The surface this binder covers is a patchwork of helices, strands and loops, where aromatic side chains lie among charged ones. It belongs to a putative endonuclease from Flavobacterium, and the sequence used here may be one domain of that protein.

Target sequence: MDFIVYILFSESKNRFYIGFTSNLEERLIRHNQKSKGFTENVNDWKVIYTENYETKELAHKRELQIKSWKSRIKIQELIKNKD

The starting design is a helical minibinder of 94 residues: SRLDEVRRFLVRVLRALRERRGVRLSRIRRELREALRVIDPDRAFAELLFAHFRAVEREYERSGGGDEARQAAIDYFEGLIDYAEDARAEAARQ

The predicted pose of the binder on its target:
């Protein structure tokens, strides 16, 4: 079973969102459905980065590590360095 | 369902944190622990989430809900809602 650490980006909000899930397609649909009908919840989230982990614990640890950076530059460097 | 109740509880806390309604994280510790076990019956992950809550709780209460600690609590509860929704979707497939 794979647990996916992901980063979403919204161009309209110019914001990143970091999380993990075992079902990224369902998670993405949900994120974009939240914005239906309201301007503050835009429906343009796109997956721009993923990493796979064998366990929830490993994925959660990585998620927290990325969130701890509090740095758009470090996130952008992470994305650039992955093919 | 129990996951629906958990989700409603988590959303209530998150909303109060966002609106600065004087949330006392120490007051919900027991209810949160029970919610985490509903989200993750496999206990190992629920225990990690609870340990993380305790760290968030300590800083939140120490700072009196200061901006940095409040944002950390917001981030924590946003993540929990995502996990609860995954669990709910998985249960619905069975």
């Amino acid at each position: 079973m794979d647990f996916i650490v992901y980063i979403l980006f919204s161009e309209s909000k110019n914001r990143f969102y970091i999380g993990f899930t075992s079902n990224l397609e369902e998670r993405l649909i949900r994120h974009n459905q939240k914005s239906k009908g309201f301007t503050e919840n835009v429906n343009d989230w796109k997956v721009i980065y993923t990493e796979n982990y064998e366990t929830k614990e490993l994925a959660h640890k990585r998620e927290l590590q990325i969130k701890s950076w509090k740095s758009r530059i470090k996130i952008q460097e992470l994305i650039k360095n992955k093919d | 369902s129990r996951l629906d109740e958990v989700r409603r509880f988590l959303v209530r806390v998150l909303r109060a944190l966002r609106e600065r309604r004087g949330v006392r994280l120490s007051r919900i510790r027991r209810e949160l622990r029970e919610a985490l076990r509903v989200i993750d019956p496999d206990r190992a992950f629920a225990e990690l989430l609870f340990a993380h809550f305790r760290a968030v709780e300590r800083e939140y209460e120490r700072s009196g809900g200061g901006d940095e600690a409040r944002q950390a609590a917001i981030d924590y509860f946003e993540g929990l809602i995502d996990y609860a929704e995954d669990a709910r979707a998985e249960a619905a497939r069975q």

All the structures and binding effects described here are computed, and none comes from a laboratory measurement.

At the start, F45 on the binder's third helix rests against target F20, K56 and H60, while binder L48 and H52 meet target E57 and L64. From the preceding loop, binder D40 forms a salt bridge with target K56. On the binder's fourth helix, Y83 lies against target F20, D82 and D86 pair with target R27, E85 with target R30, and R93 with target E26. Each trial edits the working design, meaning the best one so far, and is compared with it.

## Trial 1: A44D

A44D, in the binder's third helix, leaves predicted affinity about the same. The alanine only grazes target E57, and so does the aspartate. Two neighbouring acids might be expected to repel, but this contact seems too marginal to matter. The starting sequence remains the working design.

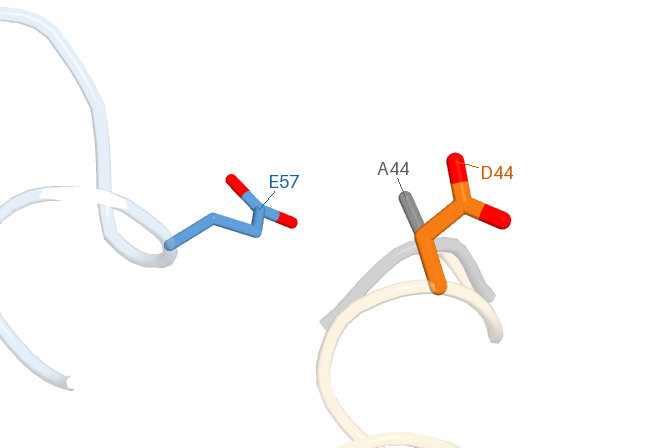
A44D beside target E57, with the old side chain in gray, the new one in orange and the target in blue. These views use one predicted model apiece and draw its polar contacts as dashes; only those that persist from model to model count as bonds in the text.

## Trial 2: E61R

With E61R, farther along the third helix, the model finds binding about as likely as before. Neither the glutamate nor the arginine keeps a contact with the target, which probably explains why reversing the charge does so little. The edit is not kept.

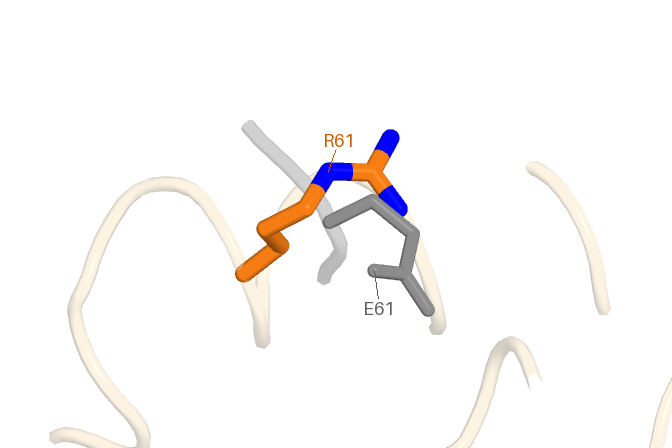
E61R, with no target residue near enough to be drawn.

## Trial 3: E31R

E31R reverses a charge in the second helix, and predicted affinity increases. Neither side chain has a lasting contact with the target. Elsewhere, binder D42 settles against target K56 in a salt bridge, also approaching the like charge of target E57, and binder Y83 loses a hydrogen bond to target E63. The benefit may be indirect, through overall charge or a small shift in docking. E31R joins the working design.

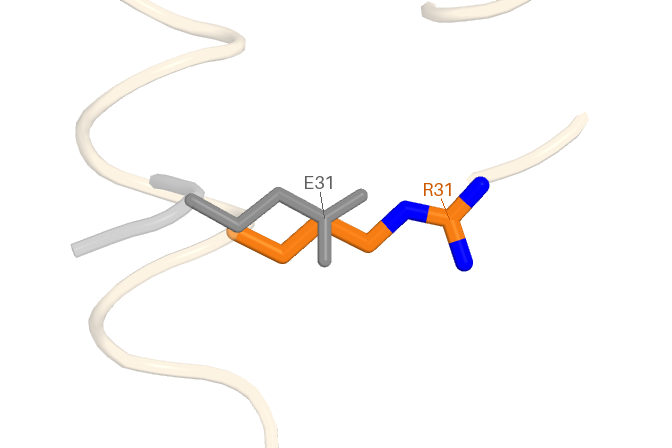
E31R, shown without target residues because none lies close by.

## Trial 4: D82F

D82F, in the fourth helix, makes the design more likely to bind, by the model. The aspartate has a salt bridge and a backbone hydrogen bond with target R27, plus a hydrogen bond to target Y17. Phenylalanine gives these up and nestles against target R27, R30, H31 and F38. Arginine offers a flat face and a hydrocarbon stem as well as a charge, so this patch plausibly suits a ring.

Other contacts shift too. Binder R18 reaches target T39, and binder L49 and H52 engage target H60, while the salt bridges from binder D42 to target K56 and binder E68 to target K70 disappear. D82F is carried forward.

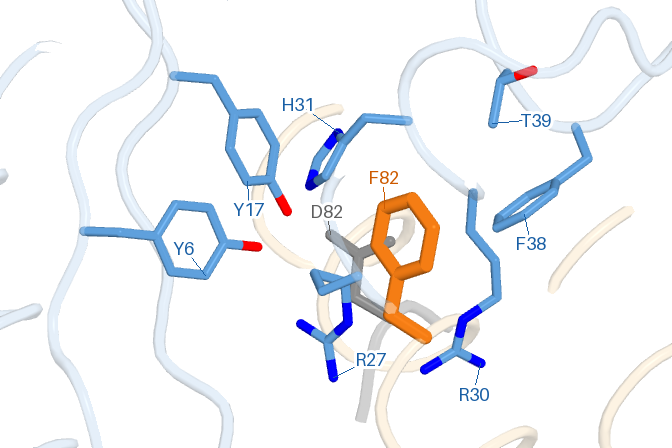
D82F among target Y6, Y17, R27, R30, H31, F38 and T39.

## Trial 5: V11F

Under V11F, in the first helix, predicted affinity decreases sharply. Valine already touches target F38, and phenylalanine finds no further partner, while binder R18 loses contact with target T39. The ring may be too bulky for a space that valine fits, although the contacts alone do not explain so large a drop. V11 stays.

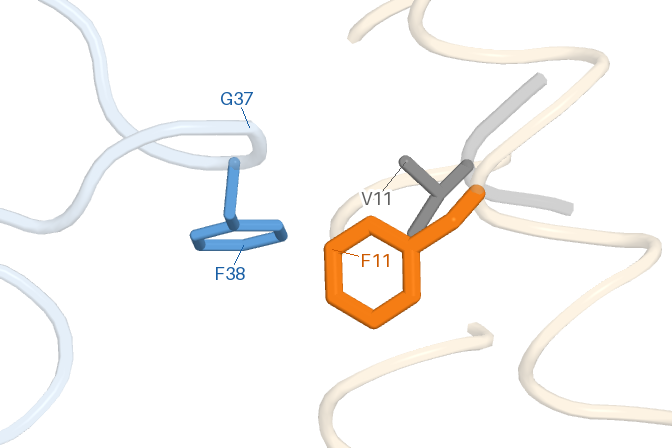
V11F next to target G37 and F38.

## Trial 6: R7Y

R7Y, also in the first helix, leaves the design far less likely to bind, by the model. Arginine brushes target F38, whereas tyrosine holds no contact at all. Binder L48 gains target K61, and binder H52 loses its hydrogen bond to target H60. Arginine's reach or charge may matter, but these modest changes leave the cause unclear. The edit is dropped.

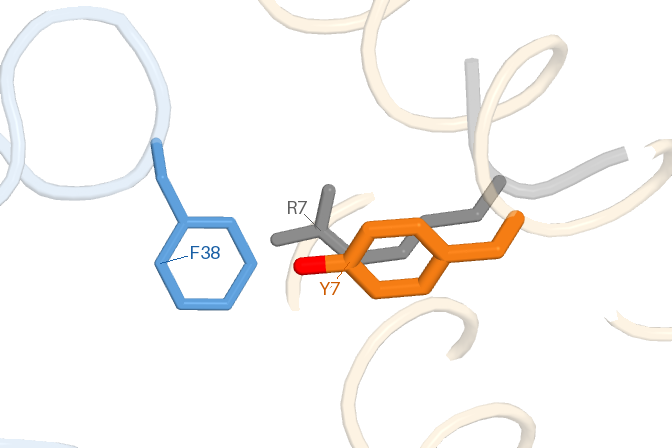
R7Y and target F38.

## Trial 7: E78R

E78R reverses a charge in the fourth helix, and predicted affinity falls steeply. The glutamate lightly touches target Y17, F38 and E40. With arginine, the model cannot place the binder reliably, so there are no new contacts to interpret. The longer side chain or the loss of negative charge could be responsible. The working design keeps E78.

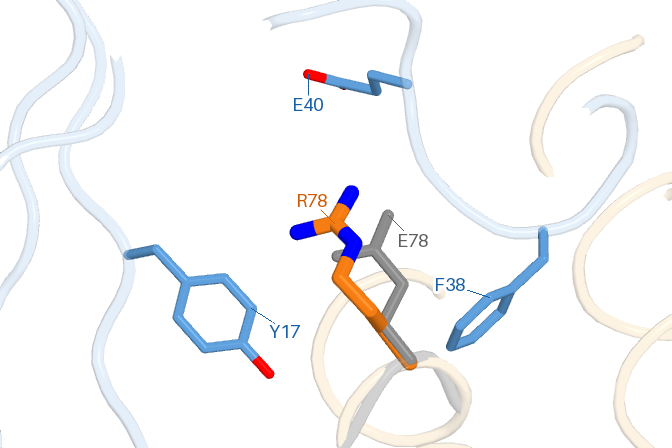
E78R laid onto the earlier design's pose, near target Y17, F38 and E40.

## Trial 8: F45Q

F45Q, in the third helix, brings a large decrease in predicted affinity. In the working design, the phenylalanine lies against target F20, K56, E57 and H60. Glutamine keeps the E57 contact and forms a hydrogen bond to H60, but lets go of F20 and K56. Binder D40 and Y83 also lose their polar links to target K56. A new hydrogen bond apparently cannot replace the broad, nonpolar face of a ring, and F45 is retained.

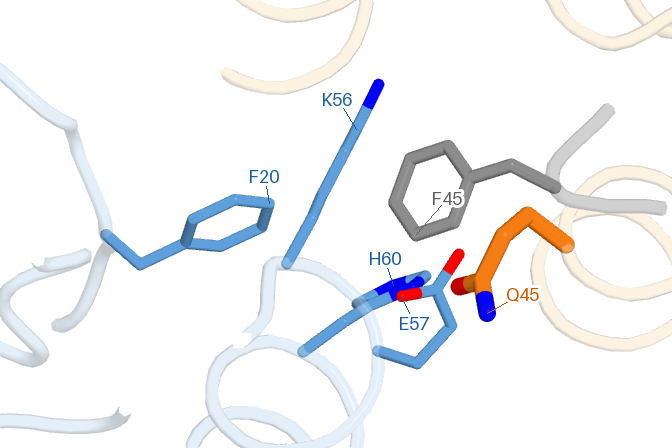
F45Q among target F20, K56, E57 and H60.

## Trial 9: E78W

With E78W in the fourth helix, predicted affinity decreases. Where glutamate only skims the surface, tryptophan presses against target Y17, H31, F38, T39 and W45. Across the interface, however, binder F45 loses target E57, and binder H52 loses its hydrogen bond to target H60.

More contact at one position need not improve the whole. Arginine and tryptophan both add bulk and remove an acid here, so the site may prefer glutamate's size or charge. The edit is set aside.

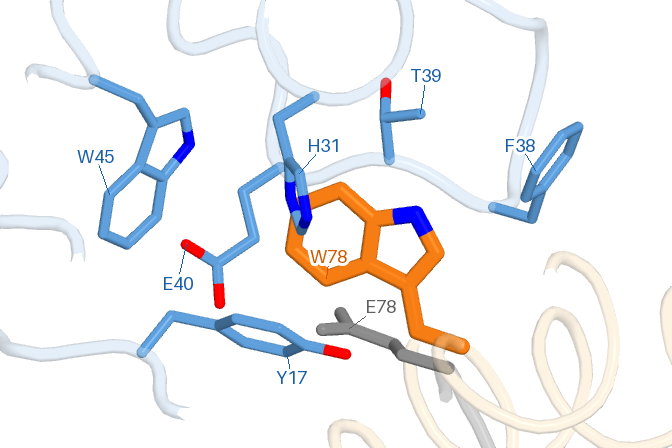
E78W with target Y17, H31, F38, T39, E40 and W45.

## Trial 10: D42L

D42L, in the loop before the third helix, makes binding much less likely in the model. The aspartate sits near target E57, so removing its charge might seem helpful. Leucine, though, finds no stable partner, and the hydrogen bonds from binder H52 to target H60 and binder Y83 to target K56 vanish. Aspartate may help shape the loop or complement the nearby lysine, and it stays.

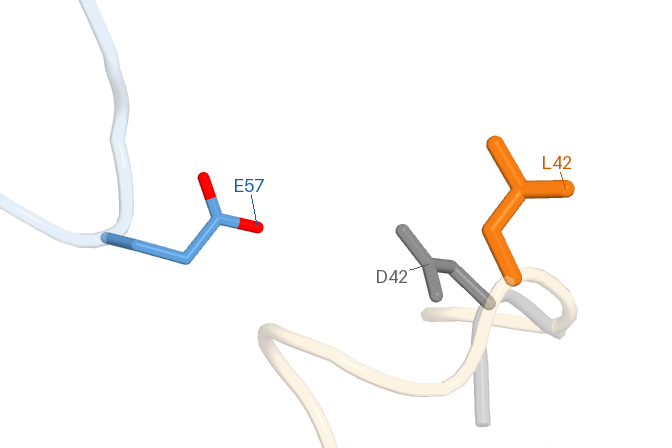
D42L near target E57.

## Trial 11: D86W

When D86W places a tryptophan in the fourth helix, predicted affinity decreases greatly. The aspartate forms salt bridges with target R27 and R30, and the variant yields no trustworthy docked structure. A likely reason is that a large neutral ring cannot balance those positive charges. The same arginines accept a ring at binder position 82, so the preference appears to depend on exactly where a side chain meets them. D86 is kept.

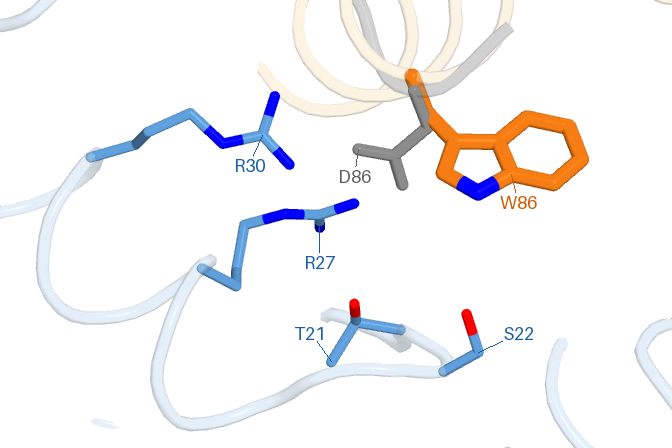
D86W laid onto the earlier design's pose, with target T21, S22, R27 and R30.

## Trial 12: D67E

D67E lengthens an acid in the fourth helix by one carbon, and predicted affinity increases. Neither version makes steady contact with the target. The neighbouring binder E68 regains its salt bridge with target K70, and binder D42 pairs with target K56 again. In exchange, binder R18 leaves target T39, and target H60 loses its contact with binder L49 and its hydrogen bond with binder H52.

Glutamate generally suits a helix better than aspartate, so the edit may steady this stretch of the binder. D67E enters the working design alongside E31R and D82F.

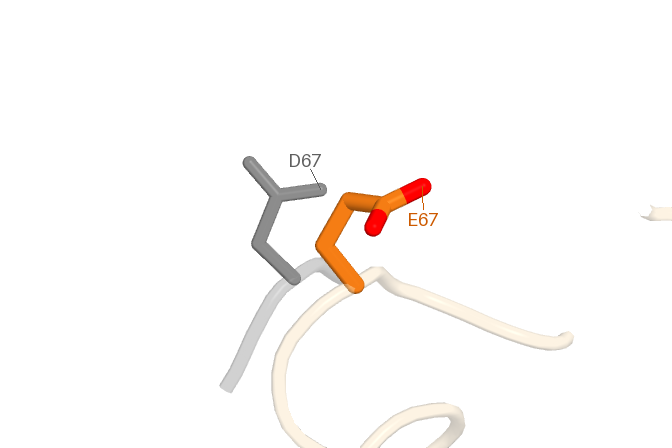
D67E, with no target residue within drawing distance.

## Trial 13: E90S

After E90S, near the end of the fourth helix, the design is less likely to bind, by the model. Glutamate just reaches target M1 and serine does not, while binder L48 picks up target E57. So faint a lost contact explains little, and serine's weaker tendency to form a helix may matter more. The working design is unchanged.

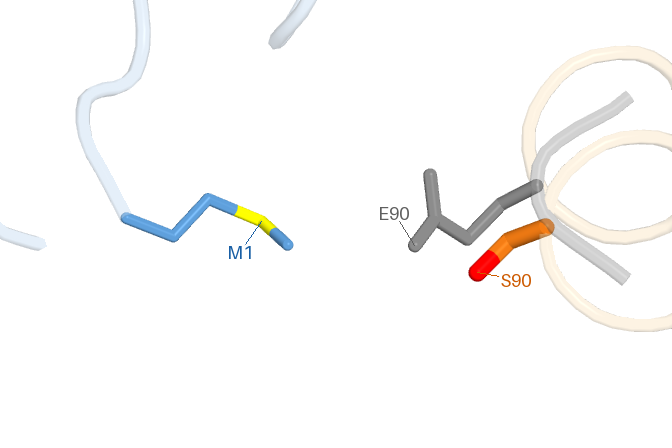
E90S beside target M1.

## Trial 14: F45G

F45G removes a side chain from the third helix, and predicted affinity drops heavily. Of the ring's contacts with target F20, K56, E57 and H60, only a faint touch on H60 survives. Binder L48 and L49 now meet that histidine, but the salt bridges from binder D42 and E68 break. Glycine probably leaves a gap at the interface and may also loosen the helix. The edit is discarded.

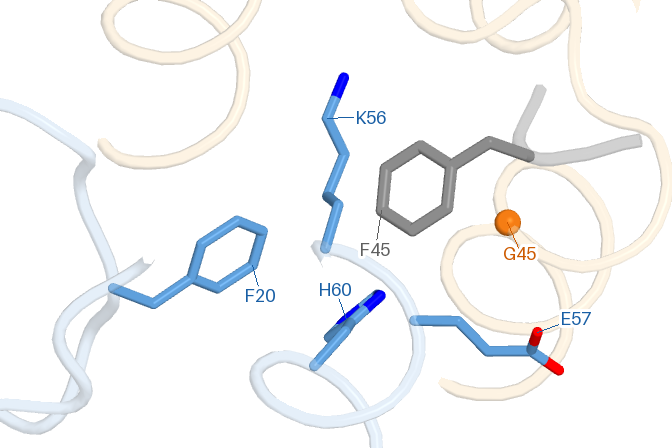
F45G facing target F20, K56, E57 and H60.

## Trial 15: F45D

F45D puts an acid at the same position, and the model rates binding far less likely. Aspartate makes a salt bridge with target K56 but gives up target F20, E57 and H60. Binder D42 loses its own bridge to that lysine, so one ion pair merely replaces another. As with glutamine and glycine, the simplest reading is that the site needs the bulk and nonpolar surface of the ring. F45 remains.

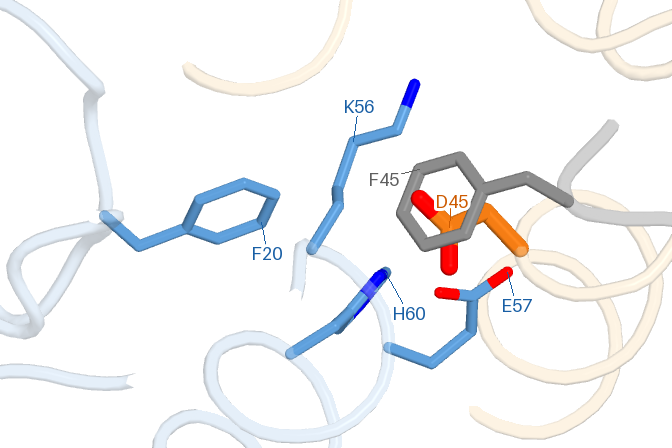
F45D with target F20, K56, E57 and H60 around it.

## Trial 16: Y83W

Y83W enlarges an aromatic residue in the fourth helix, and predicted affinity decreases. Tyrosine leans on target F20, while tryptophan has no consistent partner. Contacts appear elsewhere, including binder Q71 with target R15, but binder D42 and E68 lose their salt bridges. The double ring seems to fit poorly where the single one sits, and Y83 is retained.

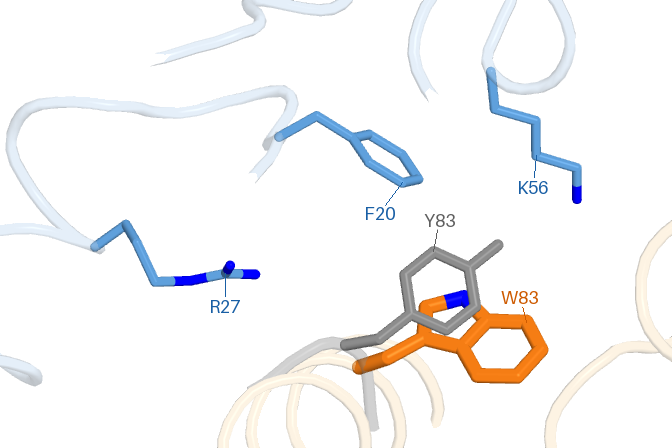
Y83W near target F20, R27 and K56.

## Trial 17: D42W

The loop edit D42W causes a large decrease in predicted affinity. In the working design, the aspartate lies against target K56 and forms a salt bridge with it, despite the nearby target E57. Tryptophan holds on to neither residue. Binder L48 and L49 gain contacts, but binder E68 and R93 lose their salt bridges, and binder D86 loses its hydrogen bond to target T21. Together with D42L, this suggests that the loop is better served by a small acid than by a hydrophobic side chain. D42 stays.

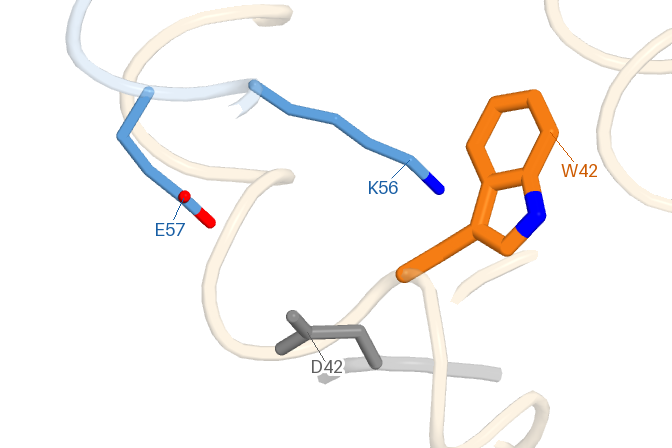
D42W beside target K56 and E57.

## The final design

The best design overall carries E31R, D67E and D82F, and its predicted affinity is far higher than that of the start.

Final sequence: SRLDEVRRFLVRVLRALRERRGVRLSRIRRRLREALRVIDPDRAFAELLFAHFRAVEREYERSGGGEEARQAAIDYFEGLIFYAEDARAEAARQ

Its interface is modelled with confidence. Of the three edited residues, only F82 touches the target, here lying against Y17, R27, R30 and H31.

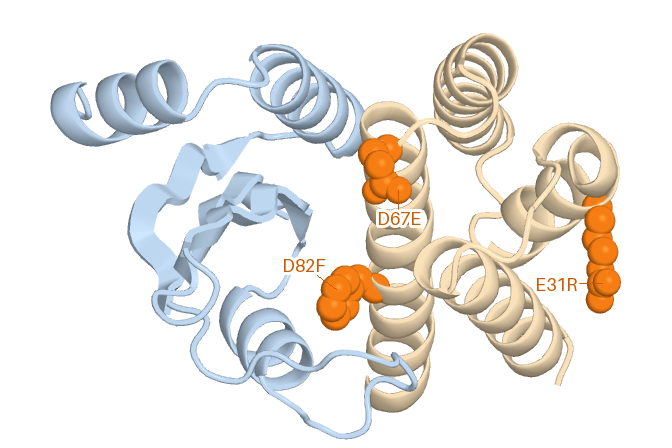
The whole final complex, with the target in pale blue, the binder in pale orange and the side chains changed by E31R, D67E and D82F as orange spheres.

## What this target wants

The predictions favor aromatic rings at two sites. Binder F45 covers target F20, K56, E57 and H60, with binder Y83 sharing F20, and binder F82 covers the patch around target R27, R30 and H31. Glutamine, glycine and aspartate are all poor substitutes at position 45, and tyrosine fares better than tryptophan at position 83.

Around these rings, the model favors matched charges. Small acids at binder positions 42 and 86 meet target K56 and the R27 and R30 pair, respectively. Binder D40, E68, E85 and R93 add salt bridges to target K56, K70, R30 and E26, although no edit tests them directly. Target F38 is held by binder L14, E78 and I81, while binder R7 and R15 form hydrogen bonds to the backbone of target K36 and G37.

The predictions argue against adding rings indiscriminately: new or larger ones are disfavored at binder positions 7, 11, 42, 78, 83 and 86, as are leucine at 42, arginine at 78 and serine at 90. Away from the contact surface, they favor arginine at binder position 31 and glutamate at 67, probably through indirect effects on the binder's charge, shape or docking.